# Mutating an antibody Fv against a Methanosarcinaceae phosphoesterase

The target is a phosphoesterase from Methanosarcinaceae: MKLIVLSDTHMKTGNIPPQLQTILADCDLVVHAGDFSSLEAYEAFKATGKLKAVFGNTDPFELRQRLPERLKFEVEGVKIGVVHEGGLSITDTTAQGYLAQEMGVDVLIFGHLHHPLIEKKEVMLICPGSPTKPRMSRPSVVELLIEKGSVTGRIISLEGDICGFMKFKDTLKGLEKGKKGTP

The starting Fv, with heavy (H:) and light (L:) chains each numbered sequentially: VH: EVQLVQSGAEVKKPGASVKVSCKASGYTFKIRAIHWVRQAPGQGLEWIGGIYLVIGKAKYRQKFQGRVTMTADTSTSTVYMELSSLRSEDTAVYYCARNVDVDGPNNFDQGLGVWGQGTLVTVSS VL: DVQVTQSPSSLSASVGDRVTITCRSSQSFGDDSGYSSLSWYLHKPGKAPQLLIYEASNRASGVPDRFSGSGSGTDFTLTISSLQPEDFATYYCMQRYSSLYTFGQGTKVEIK

Co-folded model of the target and the binder:
Amino acid sequence: MKLIVLSDTHMKTGNIPPQLQTILADCDLVVHAGDFSSLEAYEAFKATGKLKAVFGNTDPFELRQRLPERLKFEVEGVKIGVVHEGGLSITDTTAQGYLAQEMGVDVLIFGHLHHPLIEKKEVMLICPGSPTKPRMSRPSVVELLIEKGSVTGRIISLEGDICGFMKFKDTLKGLEKGKKGTP
Amino acid sequence: EVQLVQSGAEVKKPGASVKVSCKASGYTFKIRAIHWVRQAPGQGLEWIGGIYLVIGKAKYRQKFQGRVTMTADTSTSTVYMELSSLRSEDTAVYYCARNVDVDGPNNFDQGLGVWGQGTLVTVSS
Amino acid sequence: DVQVTQSPSSLSASVGDRVTITCRSSQSFGDDSGYSSLSWYLHKPGKAPQLLIYEASNRASGVPDRFSGSGSGTDFTLTISSLQPEDFATYYCMQRYSSLYTFGQGTKVEIK
Repeated sequence: MKLIVLSDTHMKTGNIPPQLQTILADCDLVVHAGDFSSLEAYEAFKATGKLKAVFGNTDPFELRQRLPERLKFEVEGVKIGVVHEGGLSITDTTAQGYLAQEMGVDVLIFGHLHHPLIEKKEVMLICPGSPTKPRMSRPSVVELLIEKGSVTGRIISLEGDICGFMKFKDTLKGLEKGKKGTP
Repeated sequence: EVQLVQSGAEVKKPGASVKVSCKASGYTFKIRAIHWVRQAPGQGLEWIGGIYLVIGKAKYRQKFQGRVTMTADTSTSTVYMELSSLRSEDTAVYYCARNVDVDGPNNFDQGLGVWGQGTLVTVSS
Repeated sequence: DVQVTQSPSSLSASVGDRVTITCRSSQSFGDDSGYSSLSWYLHKPGKAPQLLIYEASNRASGVPDRFSGSGSGTDFTLTISSLQPEDFATYYCMQRYSSLYTFGQGTKVEIK
């Protein structure tokens, strides 16, 4: 089973970018970790017919009435948790690790930080970043492949400009973060 | 009121193509997939495929892959199903249908809640 | 491909009877996955199909409470608690799995 995990789209309209449309078309589930930021954006992702979602801190009140704060589900024996705010830091994931244990999940997906992360310890911790409003990162989503209790994750970087500070910093970190397509 | 209105009956020869239309009204056209289901004489219901407008993609039953194409015109809120290389066994009533609107953490295509009136396609030599 | 088998293929019953129709899938559903679901339809000749039940047990809007659905995994049931004259029809289950839809072969309900 293929899941596409995204978060923090912060869209005022229901217009999903074409490159994201292509990615969403080729998966079994779409998981959104909150901050659609408009009802129109939520309805667009709902229209994929395969959405699982939680609300985030910038979502309008009407959307917070329709979605939960936390979601837990199971795919092929893998327990997956979804929250918008899993912790305050992308460099120290101790809080996210405790939350995954509290929820009793094998994989915790969280948003809010707008920076992609896949960390595999005793539990798998995933922040997909943002495909539209990244912070100090490239636009991104995460692909999860789940098969017979096994989970493989990868970050899919999308095309797009980053702020001048992030362009400079990303150039220096290109070898460290494992740029896609580096042999 | 959500409504799906289909084009009229068609008579075709074997080897031809047919293009059936389904005009949607009463909701924001892109927010739900449109599915096509047929029933041949003396047979049960058979799902053909569905088009997901927001991602510009259709999914088809494998049996129809290569013979069916689903398209949409957002300016007229109309979905089309084109079936090519027609055979006599393609004689059927063809329905378009839309999923129910379900809120909550799991927004999947659920049951088909709104149906068009059906379009009879007859394939005869 | 997923196979969906209904039982019985036809039945005769009197008005007021309790009717049970079963649907079995070759593919088991995860309880919490949400990528699979089962729905039930009523179909009369010359009319479009009508949704009765979605997500195994939820009645569609305007459907009388004599209709109920239950089941999980591979086995699902539609129950009509007290059959009415207007319930004479063919009934279909439909499974959604990974965005593909599969109908059962149908159950024709005839009134004695």

All structures and binding outcomes here are computed predictions rather than measurements.

1. The mutation H:D109->N is predicted to make the Fv a far looser binder than the starting design, which serves as the reference. In the third heavy-chain loop, CDR-H3, H:D109 lies against target G49 (target residues carry no prefix), and their backbones share a hydrogen bond. The variant cannot be placed reliably on the target. Asparagine could make the same backbone bond, so these contacts do not explain the loss.

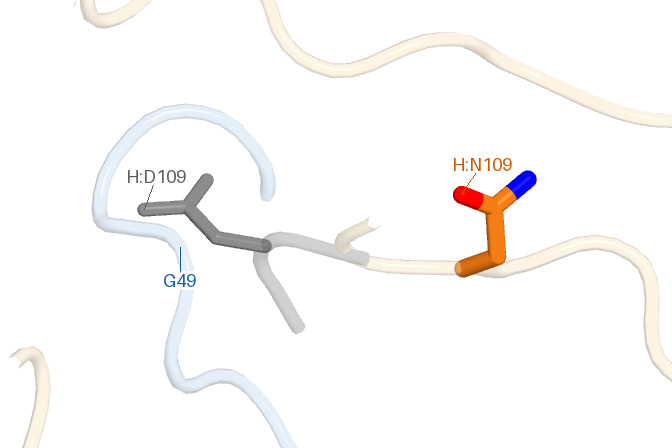
H:D109->N overlaid on the reference pose near G49, with the old side chain gray, the new one orange and the target blue. Only one of the repeated predictions is pictured each time, with dashes for its possible hydrogen bonds; some don't hold up in repeat predictions, and the text doesn't count them.

2. With H:K57->M and H:D109->Q together, affinity is estimated to be far lower than that of the reference. H:K57 rests on helical A25 and H:D109 on G49, but no dependable binding geometry emerges once they are replaced. Both rounds so far remove the negative charge at H:109, suggesting that it matters, although the methionine may share the blame here.

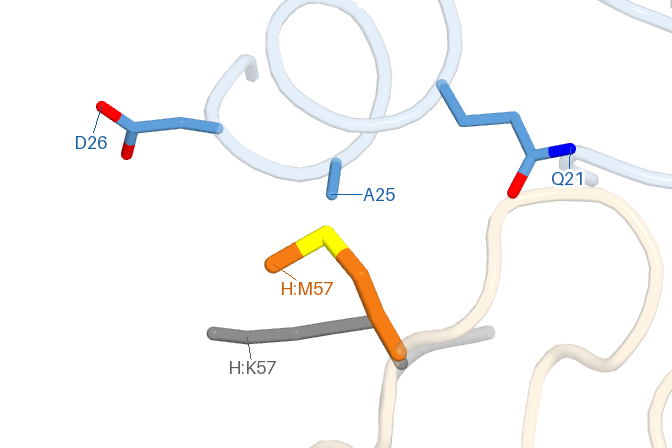
H:K57->M overlaid on the reference pose beside Q21, A25 and D26.

3. Given H:I55->L, the Fv is expected to bind the target far better. Isoleucine at this CDR-H2 position touches L24 and A25; leucine keeps both and also reaches Q21 and T48. Moving the branch point farther from the backbone probably improves the fit between these helical segments. The gain comes despite the loss of the salt bridge between H:R32 and E43, and this variant becomes the reference.

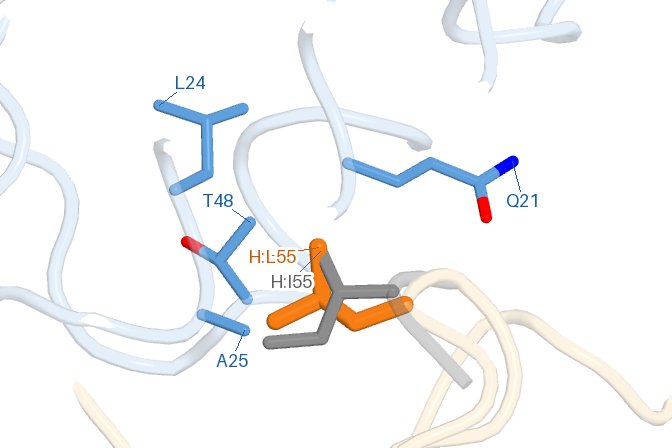
H:I55->L among Q21, L24, A25 and T48.

4. Combining H:R32->Y with L:D32->Y is predicted to make the Fv a looser binder than the reference. H:R32 lies against K46 and L:D32 against F73, whereas the tyrosines only graze A47 and E74, respectively. Elsewhere, H:K30 gains a hydrogen bond to N15, but H:D101 approaches the similarly charged E43 and H:D109 loses its close fit against G49. The cost cannot be assigned to either mutation.

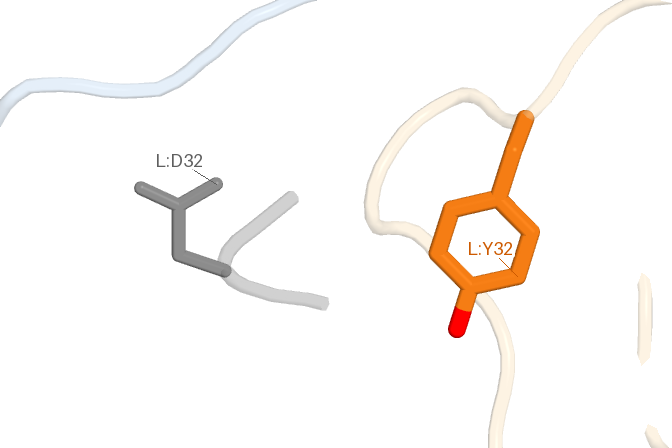
L:D32->Y, with the reference binder overlaid on the variant's pose.

5. The variant carrying H:V54->H and H:N107->Y has an estimated affinity far below that of the reference. H:V54 nestles among I16, A44, A47 and T48. Histidine keeps the alanines and gains a backbone-mediated hydrogen bond with Q21, but loses I16 and T48. At H:107, tyrosine stays against K46 and L51 while giving up Y42. Either set of losses could be responsible.

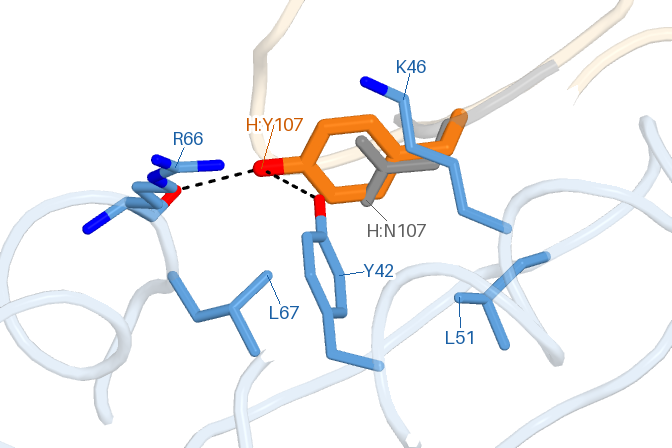
H:N107->Y with Y42, K46, L51, R66 and L67.

6. With L:Y35->N, the Fv is expected to bind about as well as the reference. The CDR-L1 tyrosine touches M1 and D28 and hydrogen-bonds to the latter, while asparagine retains only M1. The ring and its bond to D28 therefore appear dispensable. With no clear gain, the mutation is not carried forward.

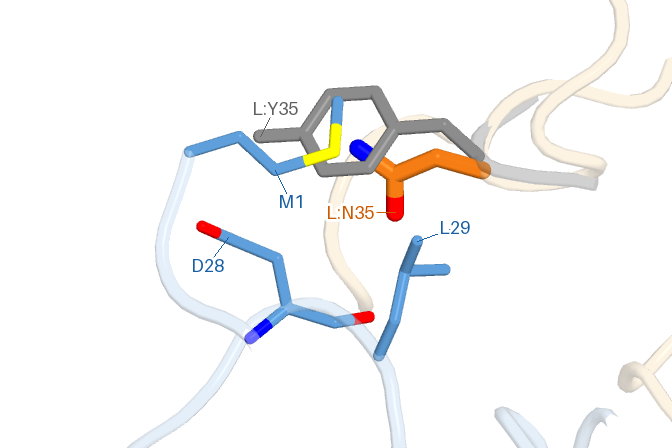
L:Y35->N beside M1, D28 and L29.

7. H:R32->H is predicted to make the binder neither tighter nor looser than the reference. The CDR-H1 arginine leans on K46, bringing positive charges together, while histidine makes no lasting target contact. Lost packing and relieved repulsion may cancel, or the position may simply contribute little. The reference keeps arginine.

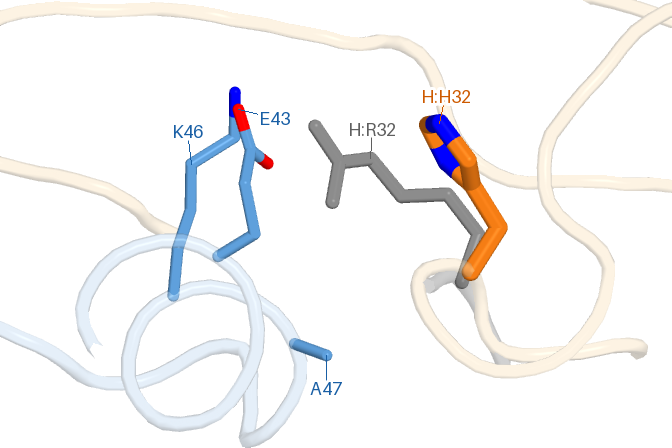
H:R32->H near E43, K46 and A47.

8. The H:L55->F variant's affinity is estimated to be lower than that of the reference. Phenylalanine meets the same residues as leucine: Q21, L24, A25 and T48. Its neighbors suffer, however, as H:V54 loses A44 and H:K57 loses A25. The larger, rigid ring probably keeps the rest of CDR-H2 from settling against the helices.

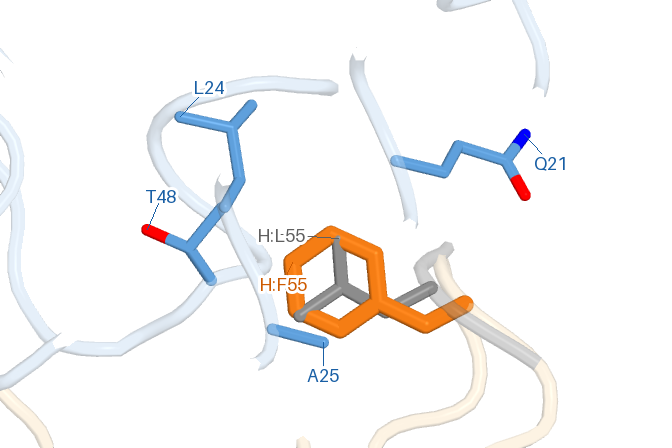
H:L55->F among Q21, L24, A25 and T48.

9. If the Fv receives H:Y52->P and L:S33->T, it is expected to bind far worse. In the reference, H:Y52 rests on T48 and L:S33 has a backbone hydrogen bond with K52. The variant's placement is too uncertain to assign new contacts. Proline removes an aromatic ring and may distort CDR-H2, but its effect cannot be separated from that of the threonine.

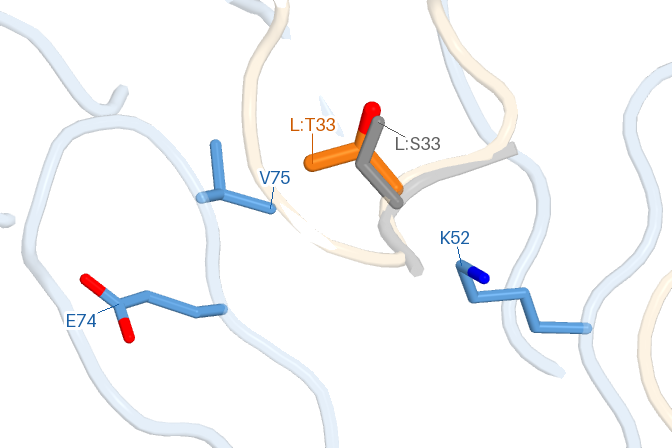
L:S33->T near K52, E74 and V75.

10. H:N107->Y alone is predicted to leave the binder about as tight as the reference. Asparagine hydrogen-bonds to Y42, sits against Y42, K46 and L51, and pairs its backbone with that of L51. Tyrosine instead lies against Y42 and L67 and bonds to the backbone of R66. This apparently even trade is not retained. It does point to H:V54->H as the main liability in round 5, although the tyrosine sits differently there.

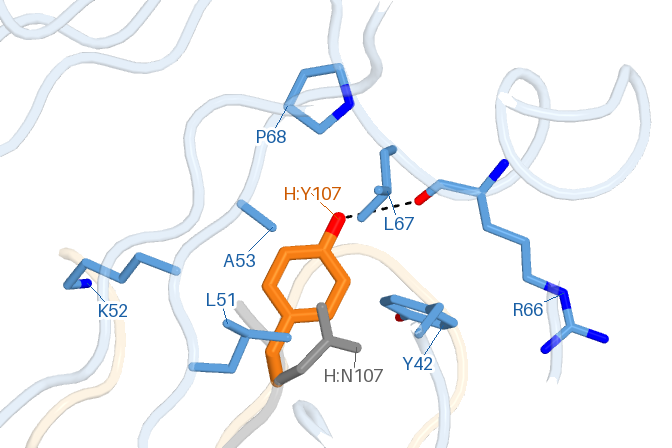
H:N107->Y with Y42, L51, R66, L67 and nearby residues.

11. The L:S33->G variant's estimated affinity is close to that of the reference. The backbone hydrogen bond with K52 survives removal of the side chain, which suggests that the serine hydroxyl adds little. The reference is unchanged.

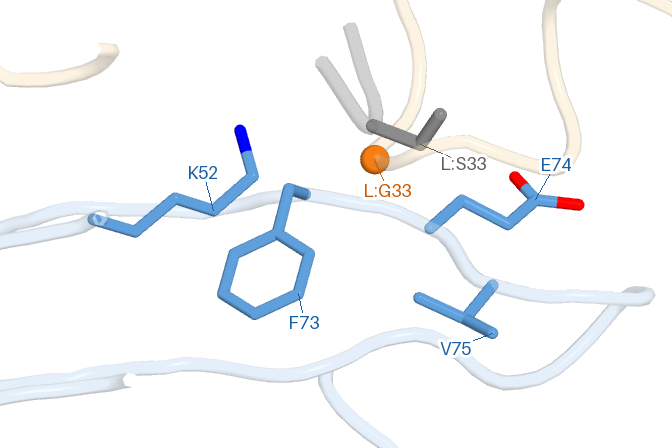
L:S33->G beside K52, F73, E74 and V75.

12. Given H:I31->M and H:R32->A, the Fv is predicted to bind worse than the reference. H:I31 only brushes A47, and the longer methionine reaches E43. Alanine at H:32 gives up the contact with K46 and finds no stable replacement. Since losing that contact is tolerated in round 7, the contacts do not readily explain the decline.

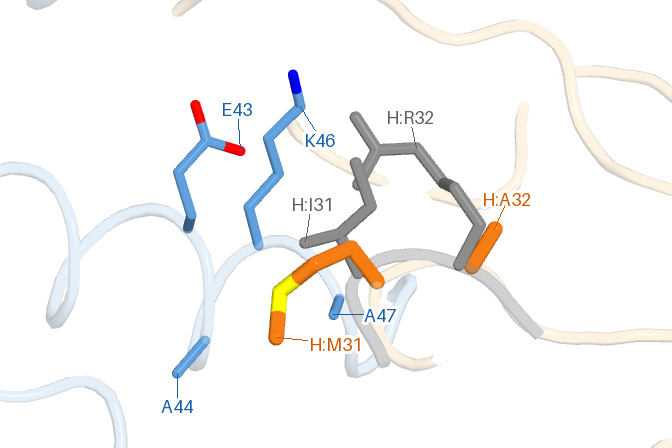
H:I31->M and H:R32->A near E43, A44, K46 and A47.

13. H:V54->G is predicted to make the Fv a far looser binder than the reference. Valine covers the largely nonpolar patch formed by I16, A44, A47 and T48, whereas glycine makes only glancing contact with Q21 and A47. This single mutation isolates the importance of H:54. Lost hydrophobic packing is the probable cause, perhaps compounded by a more flexible loop.

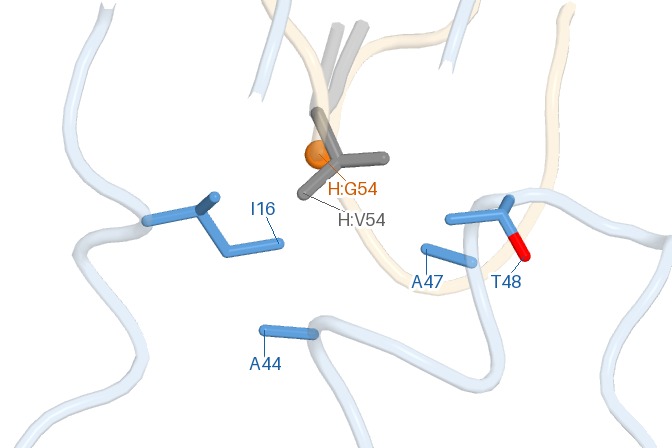
H:V54->G with I16, A44, A47 and T48.

14. With H:V54->W and H:L55->Y, affinity is estimated to be far lower than that of the reference. Tryptophan keeps A44 and A47 and bonds to the backbone of G14, but loses I16 and T48. Tyrosine keeps Q21 and T48 but loses L24 and A25. H:K57 also parts from A25, and H:F108 from L51. Together the rings seem too bulky for this surface.

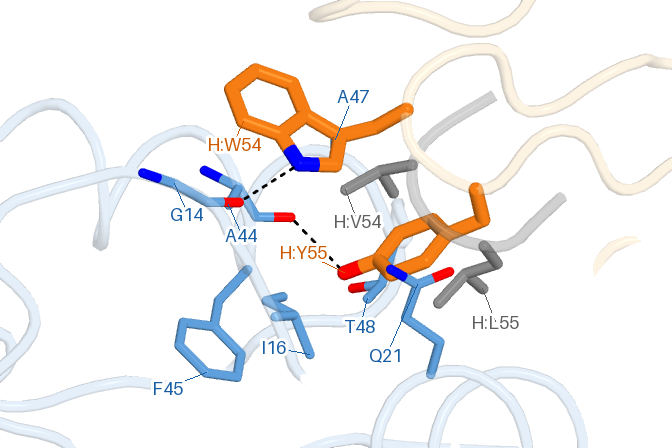
H:V54->W and H:L55->Y with G14, I16, Q21, A44, A47 and T48.

15. If the Fv is given H:I31->Y and H:R32->H, it is predicted to bind better than the reference. Where isoleucine scarcely reaches A47, tyrosine lies against E43 and A44. Histidine leaves K46 and just skims A47, and H:K30 gains a hydrogen bond to N15. Because H:R32->H alone changes little, the tyrosine probably drives the gain by covering more of the helix, though it may need the histidine beside it. Both mutations join H:L55 in the new reference.

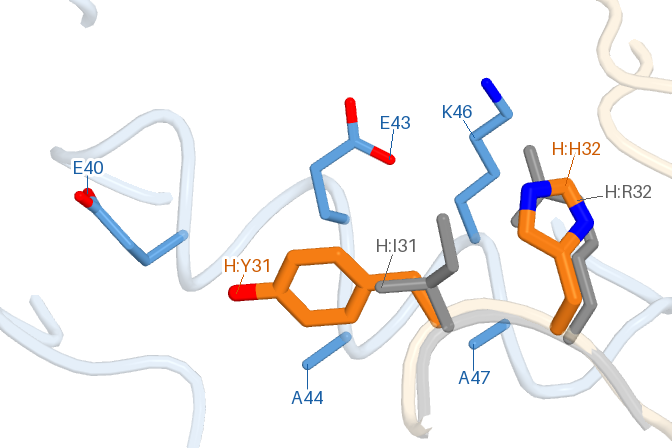
H:I31->Y and H:R32->H beside E40, E43, A44, K46 and A47.

16. H:V54->D together with L:S98->T is expected to make the binder far looser than the reference. H:V54 now contacts A44, A47 and T48, and L:S98 hydrogen-bonds to D28; the variant has no trustworthy docked arrangement. Burying a carboxylate on a mostly nonpolar patch should be costly, in keeping with the other results at H:54, but a contribution from the threonine cannot be excluded.

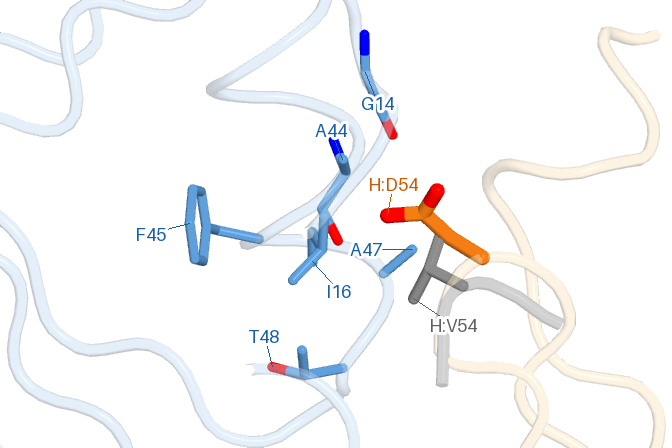
H:V54->D overlaid on the reference pose near I16, A44, A47 and T48.

17. The H:N106->P variant's affinity is estimated to be far lower than that of the reference. Proline trades asparagine's hydrogen bond to K52 for contact with A53 and P68. Next to it, H:P105 loses its backbone bond with A53 and its contact with L71, and H:N107 loses its bond to Y42. Proline's restricted backbone probably reshapes CDR-H3 along the target strand, and a new contact between L:D31 and F73 does not compensate.

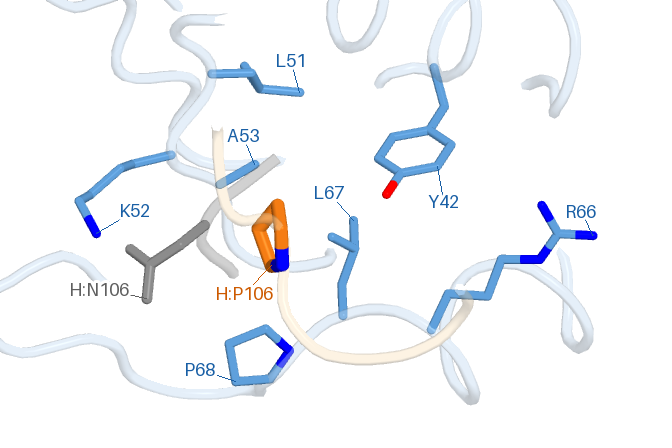
H:N106->P with Y42, K52, A53, P68 and nearby residues.

The best design overall comes from round 15. It carries H:I31->Y, H:R32->H and H:I55->L and is predicted to bind far better than the starting Fv.

Its sequence is: VH: EVQLVQSGAEVKKPGASVKVSCKASGYTFKYHAIHWVRQAPGQGLEWIGGIYLVLGKAKYRQKFQGRVTMTADTSTSTVYMELSSLRSEDTAVYYCARNVDVDGPNNFDQGLGVWGQGTLVTVSS VL: DVQVTQSPSSLSASVGDRVTITCRSSQSFGDDSGYSSLSWYLHKPGKAPQLLIYEASNRASGVPDRFSGSGSGTDFTLTISSLQPEDFATYYCMQRYSSLYTFGQGTKVEIK

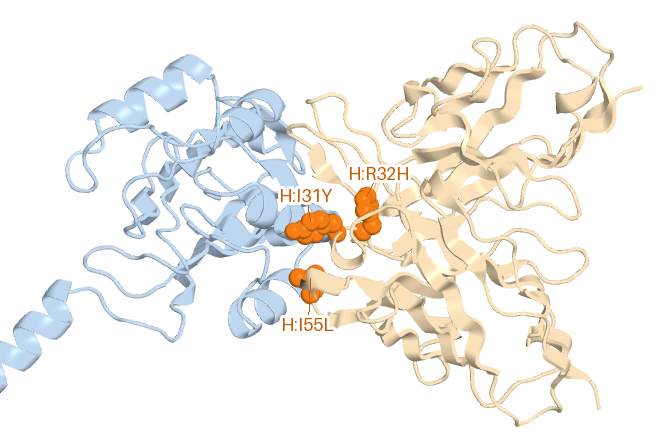
The final complex, with the target pale blue, the binder pale orange and side chains that differ from the start as orange spheres.

Against this target, the predictions favor moderately sized aliphatic side chains where CDR-H2 meets the helices: valine at H:54 against A44, A47 and T48, and leucine at H:55 against Q21, L24, A25 and T48. Shape matters, since leucine outperforms both isoleucine and phenylalanine. In CDR-H1, they favor tyrosine at H:31 over E43 and A44, accompanied by histidine at H:32.

The favored designs also preserve CDR-H3 along the stretch from G49 to A53, with proline at H:105, asparagine at H:106 and aspartate at H:109. The modeled salt bridges from H:D101 to K46 and from H:D103 to K46 and R66, like the aromatic packing of H:F108, belong to this interface but are not tested by mutation. There is more latitude at H:107, which accepts tyrosine, and at L:33 and L:35, which each accept a smaller residue.

The predictions disfavor glycine at H:54, aromatic rings at H:55, proline at H:106 and neutral amides at H:109. On the less certain evidence of paired mutations, they also disfavor bulky or charged residues at H:54 and proline at H:52.